# A helical minibinder against a putative cyanobacterial restriction endonuclease

The target was a putative restriction endonuclease domain-containing protein from Cyanophyceae, and the sequence used may represent just one domain. The site combined a helix carrying both charged and aliphatic side chains, a largely hydrophobic patch of strands, and two loops.

Target sequence: MTTTPILPLSLDDFLRKPNIDESPAWEYTNGEIIQKPMPQGQHSKLQYKLWETINEVAQTANIAYSLPELRCNFGNRSIVPDVSVFYWERIPVTEAGDIANQFNSFPDWTIEIISPNQKSTKVIDNILHCLEHGSQLSWLIDPDEKSIFVFQTQQTPRVYKADLSNNETPQETLPILDKIELDLTANKIFSWLQMKAK

The binder, 76 residues long, faced this site with its first and third helices.

Starting sequence: SMDAIIDKALERLRALRKRAGDDLSDDVMASLRRKLKKMVANGSDEPDPGDEVTELEREDLSVAYRLVKMIESDLQ

All structures and binding effects described here were computed, so experiments might show something different. Each candidate was made from the current lead, initially the starting design, and compared with it.

## Along the target's two loops

The first candidate combined K8T, L67I and S73L, and was predicted to diminish binding sharply. In the starting binder, K8 rested against target T156, L67 against target P157 and S73 against target Q154, so all three mutations fell along one loop. The mutant could not be placed reliably on the target. Altered packing along that loop may have been responsible, but the individual effects could not be separated.

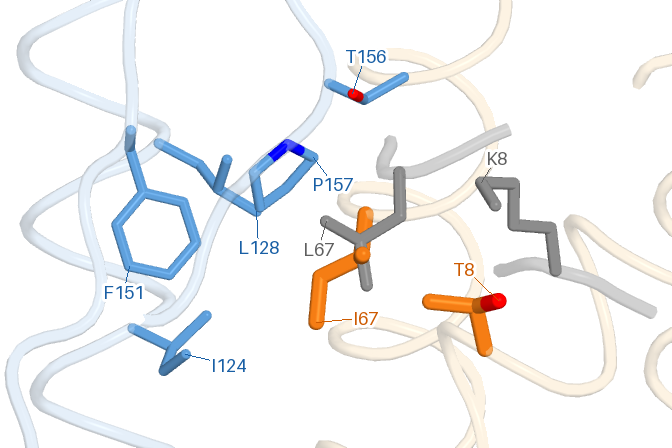
Binder mutations L67I and K8T near target I124, L128, F151, T156 and P157, with old side chains in gray, new ones in orange and target residues in blue. Here and below, any dashes link polar atoms that lie close in one sampled model; the text goes by what most predictions agree on, which may be fewer bonds.

A20F, in helix 1, gave a predicted gain. The alanine had made no consistent contact, whereas the phenylalanine reached target I114, Q118, T121, V123, I124 and L140, where loop, helix and strand converge. Binder R17 also met target T121 and binder V63 met target L128, although the backbone hydrogen bond from binder L16 to target S120 disappeared. The ring probably buried nonpolar surface that a methyl group had left uncovered. This candidate became the current lead.

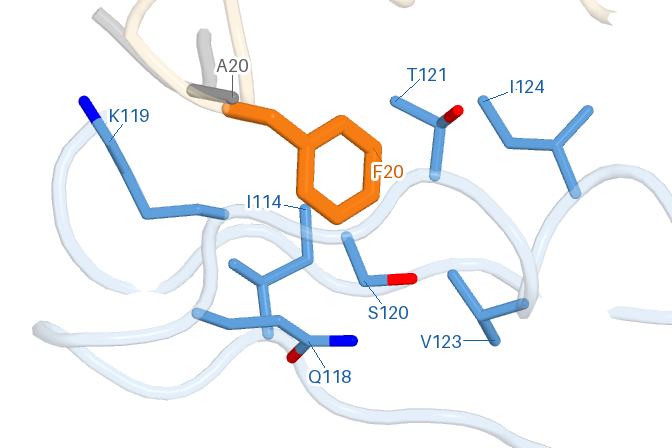
Binder A20F among target I114, Q118, T121, V123 and I124.

Together, R19S, L67M and I71L were expected to hurt badly. Binder R19 had lain across target I114, D142 and F149, forming a salt bridge with D142 and a hydrogen bond with target S147. Binder L67 and I71 had touched target P157 and T156, respectively. No dependable binding mode emerged for the mutant. Serine was probably too short to cover the strands, though either helix 3 mutation could also have contributed.

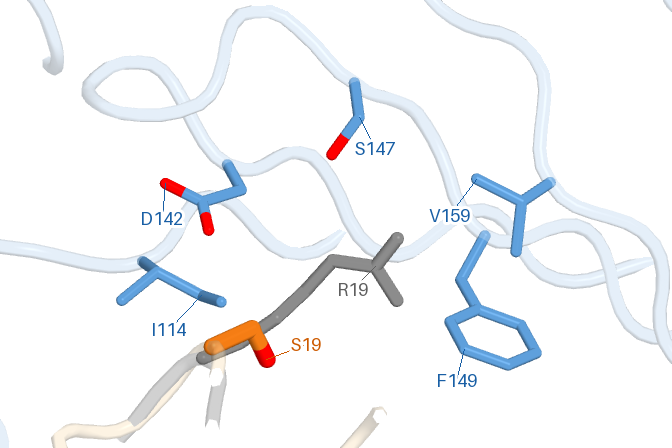
Binder R19S, overlaid on the earlier pose, beside target I114, D142, S147 and F149.

## The contact face of helix 3

M70T alone produced a large predicted loss. The binder's methionine had leaned on target P157, and with threonine the complex had no well-defined arrangement. Threonine is shorter, partly polar and less favorable in a helix, so the position may have needed more hydrophobic reach, better helical support, or both.

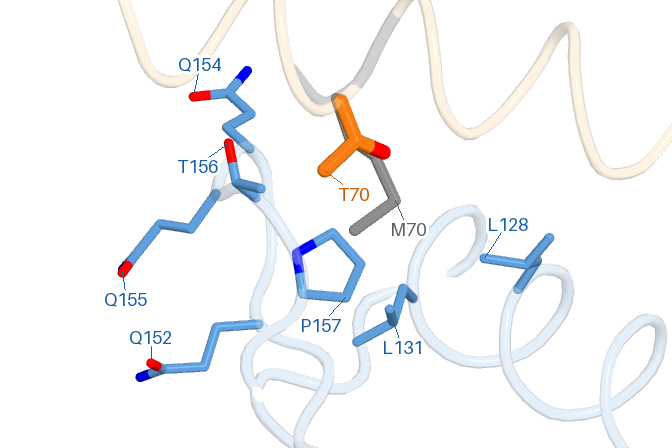
Binder M70T, overlaid on the earlier pose, near target L128, L131 and P157.

The V63M candidate was expected to be a much weaker binder. Valine had sat against I124 and L128 on the target helix, while the methionine variant found no convincing placement. Both residues are hydrophobic, which suggested a problem of shape: a long, unbranched side chain may have fitted poorly between the two helices.

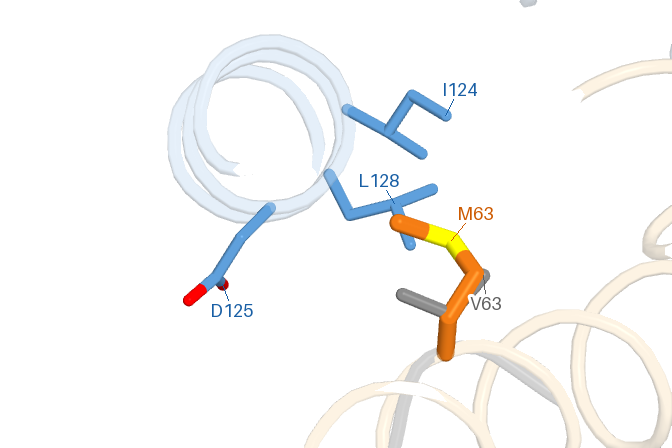
Binder V63M, superposed on the earlier pose, opposite target I124, D125 and L128.

Near the end of helix 3, D74L was predicted to diminish binding greatly. Binder D74 had touched target Q155, shared a backbone-to-backbone hydrogen bond with target Q154, and hydrogen-bonded to both the backbone and side chain of target T156. With leucine, the binder's position became uncertain. Leucine resembles aspartate in outline, but its side chain cannot accept hydrogen bonds, which plausibly loosened the hold on this loop.

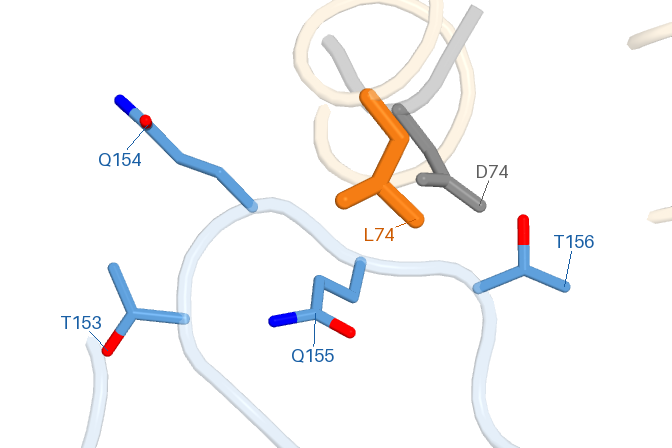
Binder D74L, overlaid on the earlier pose, beside target Q154, Q155 and T156.

## Across both binder helices

Combining R17S, E55K and M70T led to a large predicted loss. Binder R17 had contacted target T121, binder E55 had been near the like-charged target E32, and binder M70 had met target P157. Lysine might have relieved the charge repulsion, but there was no reliable complex in which to check. Since M70T had been damaging alone, it could have accounted for the result, leaving the other two mutations unresolved.

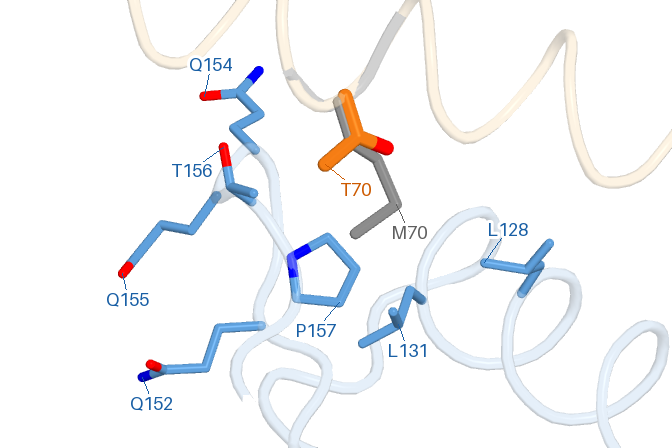
Binder M70T from the triple mutant, overlaid on the earlier pose, near target L128, L131 and P157.

A candidate carrying R12K, R19F and R66I was expected to be a far weaker binder, and its position on the target was unresolved. Besides the strand contacts of binder R19, the mutations put at risk a hydrogen bond from binder R12 to the backbone of target P157. Binder R66, although close to the positive target R77, had formed salt bridges with target D125 and E132, hydrogen-bonded to the D125 backbone and lain against target L128. Isoleucine could not have supplied those polar interactions, but its share of the loss was not isolated.

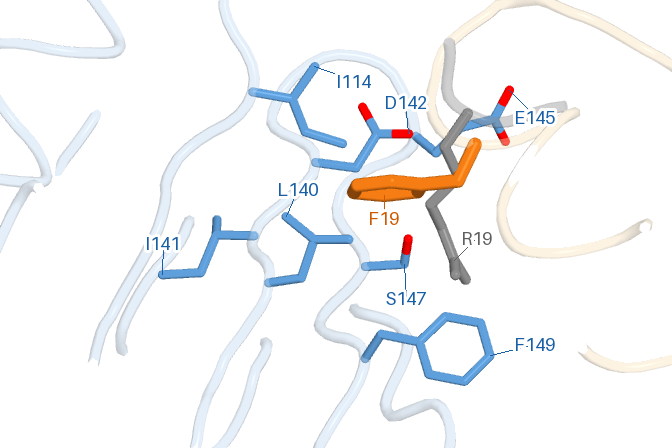
Binder R19F, superposed on the earlier pose, near target I114, L140, D142 and F149.

K8I, A15F and M70H were jointly expected to hurt severely. Binder K8 had only grazed target T156, while binder A15 had nestled against target F149 and binder M70 against target P157. No trustworthy new contacts could be assigned. Phenylalanine may have crowded a space suited to alanine, and histidine may have been too polar to replace methionine.

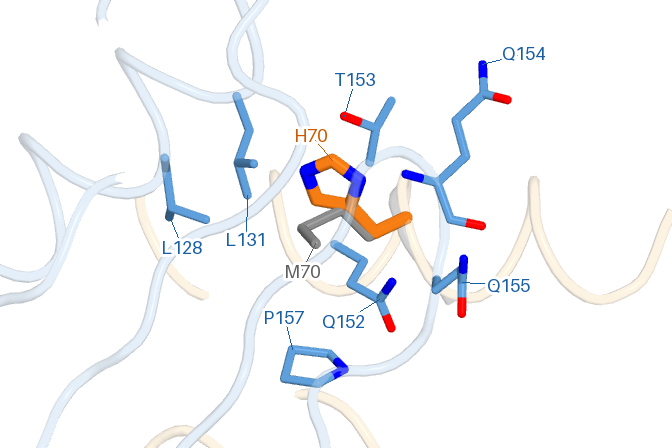
Binder M70H, overlaid on the earlier pose, near target L128, L131, Q152 and P157.

For E55W, in helix 3, the predicted loss was large. The mutation removed the negative charge near target E32, but the tryptophan found no lasting partner and the binder shifted. Binder R17 lost target T121, binder V63 lost target I124, and the salt bridge from binder E59 to target K122 broke. These losses probably outweighed any electrostatic relief, although the contacts did not explain the shift itself.

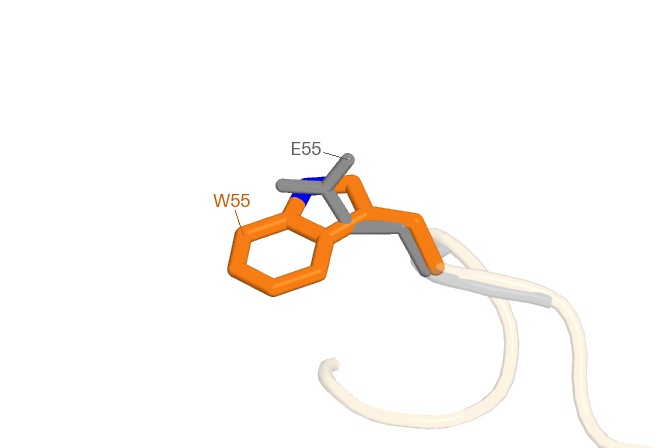
Binder E55W, with the old binder laid onto the new pose and no target residue near enough to draw.

## The loop edges and the strand surface

F20Q was predicted to diminish binding steeply. The binder exchanged the ring's broad contact with target I114, V123, I124, L140 and their neighbors for a hydrogen bond to the backbone of target Q118. Binder L16 regained its hydrogen bond to target S120, while binder R17 and V63 lost target T121 and L128, respectively. This reversal of the changes seen with A20F supported the idea that position 20 needed nonpolar bulk.

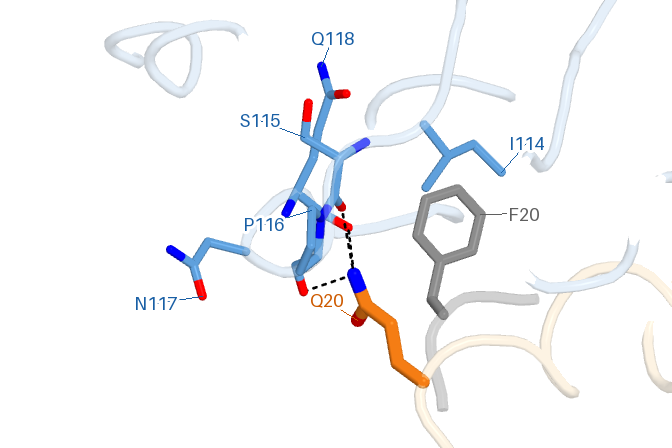
Binder F20Q near target I114, P116, N117 and Q118, with the old binder laid onto the new pose.

With D74E came a large predicted loss. Glutamate kept the charge, the contact with target Q155 and the hydrogen bonds to target T156, but the backbone hydrogen bond with target Q154 vanished. Binder E59 gained hydrogen bonds to target S120 and T121, and binder M70 replaced binder V63 against target L128. The extra methylene may have nudged helix 3 out of register, suggesting that length mattered here as well as polarity.

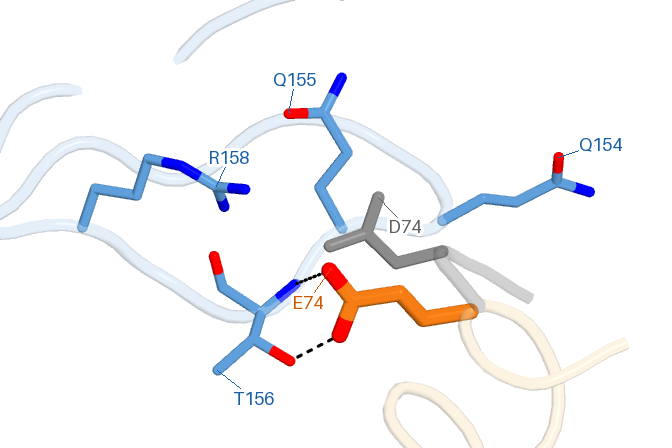
Binder D74E beside target Q154, Q155, T156 and R158.

R19M was predicted to boost binding. Methionine gave up the salt bridge to target D142 and the hydrogen bond to target S147, yet stayed against target I114, D142 and F149 and also reached L140. Binder F20 picked up target S120, while binder M70 lost target P157. Arginine's useful contribution may therefore have been largely its long aliphatic stem, which methionine could mimic without the cost of desolvating a charge. This candidate, carrying A20F and R19M, became the current lead.

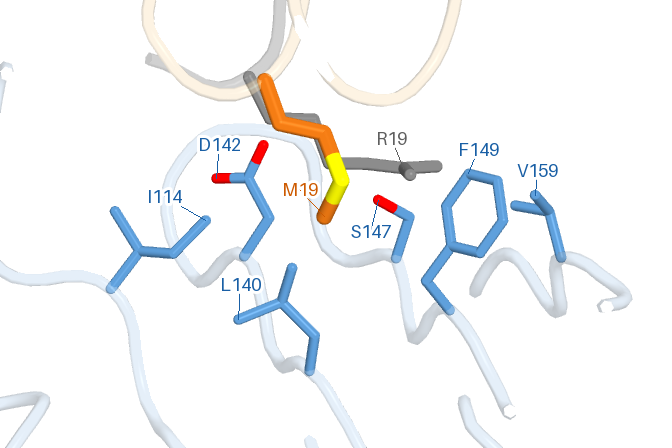
Binder R19M against target I114, L140, D142, S147 and F149.

## Around target F149 and P157

R12I, V63I and S73A were together expected to help. Binder I12 kept the contact that arginine had made with target F149 in the current lead, and replaced its hydrogen bond to the backbone of target P157 with packing against that proline. Binder I63 still met target I124 and L128, binder A73 still met target Q154, and binder M70 regained target P157. Isoleucine plausibly suited the two nonpolar rings near position 12 and preserved valine's branching at 63, but no single mutation could be credited. All three were carried into the current lead.

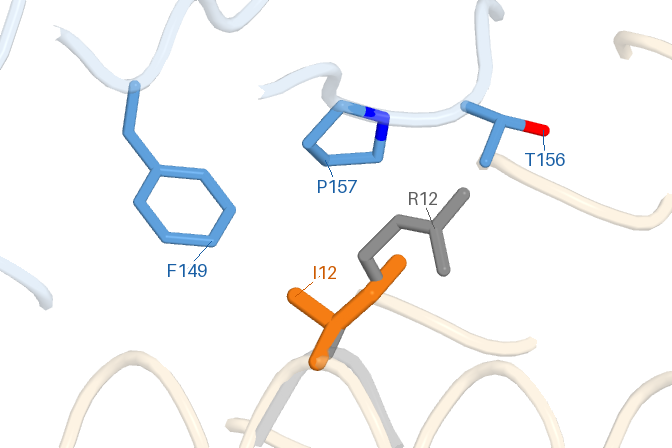
Binder R12I next to target F149, T156 and P157.

A15K, M29I and M70L left predicted binding essentially unchanged, so the current lead was retained. Binder K15 touched target F149 as alanine had, and position 29, in helix 2, made no persistent target contact with either side chain. Binder L70 kept target P157 and traded target Q155 for L131, while binder I12 lost P157. Leucine thus seemed an adequate substitute for methionine, and position 15 seemed to admit a flexible chain, though opposing effects could have cancelled.

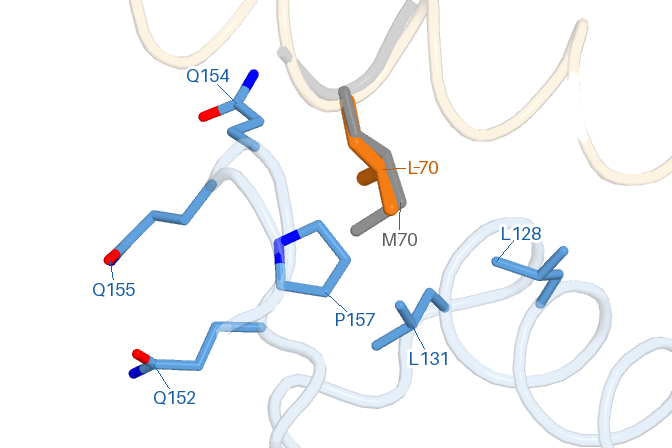
Binder M70L among target L128, L131, Q155 and P157.

## The whole interface

The best design carried R12I, R19M, A20F, V63I and S73A. It had a confidently modelled interface and was expected to be a far stronger binder than the start.

Final sequence: SMDAIIDKALEILRALRKMFGDDLSDDVMASLRRKLKKMVANGSDEPDPGDEVTELEREDLSIAYRLVKMIEADLQ

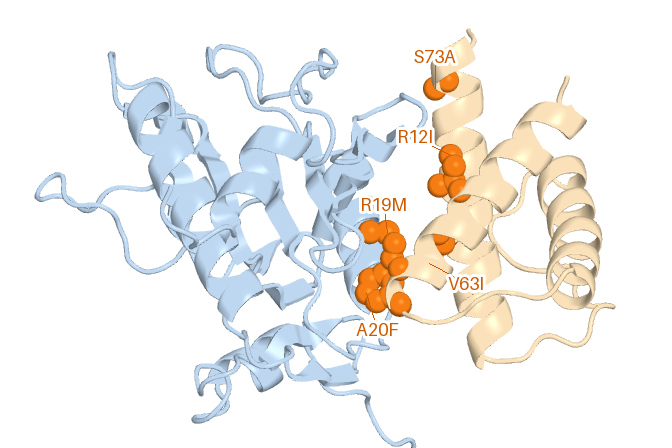
The final complex, with the target in pale blue, the binder in pale orange and side chains that differ from the start as orange spheres.

On binder helix 1, the predictions favored a hydrophobic face: an aromatic ring at 20 against target I114, V123, I124 and L140, and a flexible nonpolar chain at 19 over the strands. Single mutations supported both choices. Binder I12, A15 and L16 completed the cover of target F149.

On helix 3, they favored a branched aliphatic residue at 63, methionine or possibly leucine at 70, and aspartate at 74 to hydrogen-bond with the target loop. Binder E59 and R66 supplied complementary charges to the target helix, although neither was varied alone. The changes to avoid, by these predictions, were a small or polar residue at 20, tryptophan at 55, methionine at 63, threonine at 70, and a longer or nonpolar side chain at 74.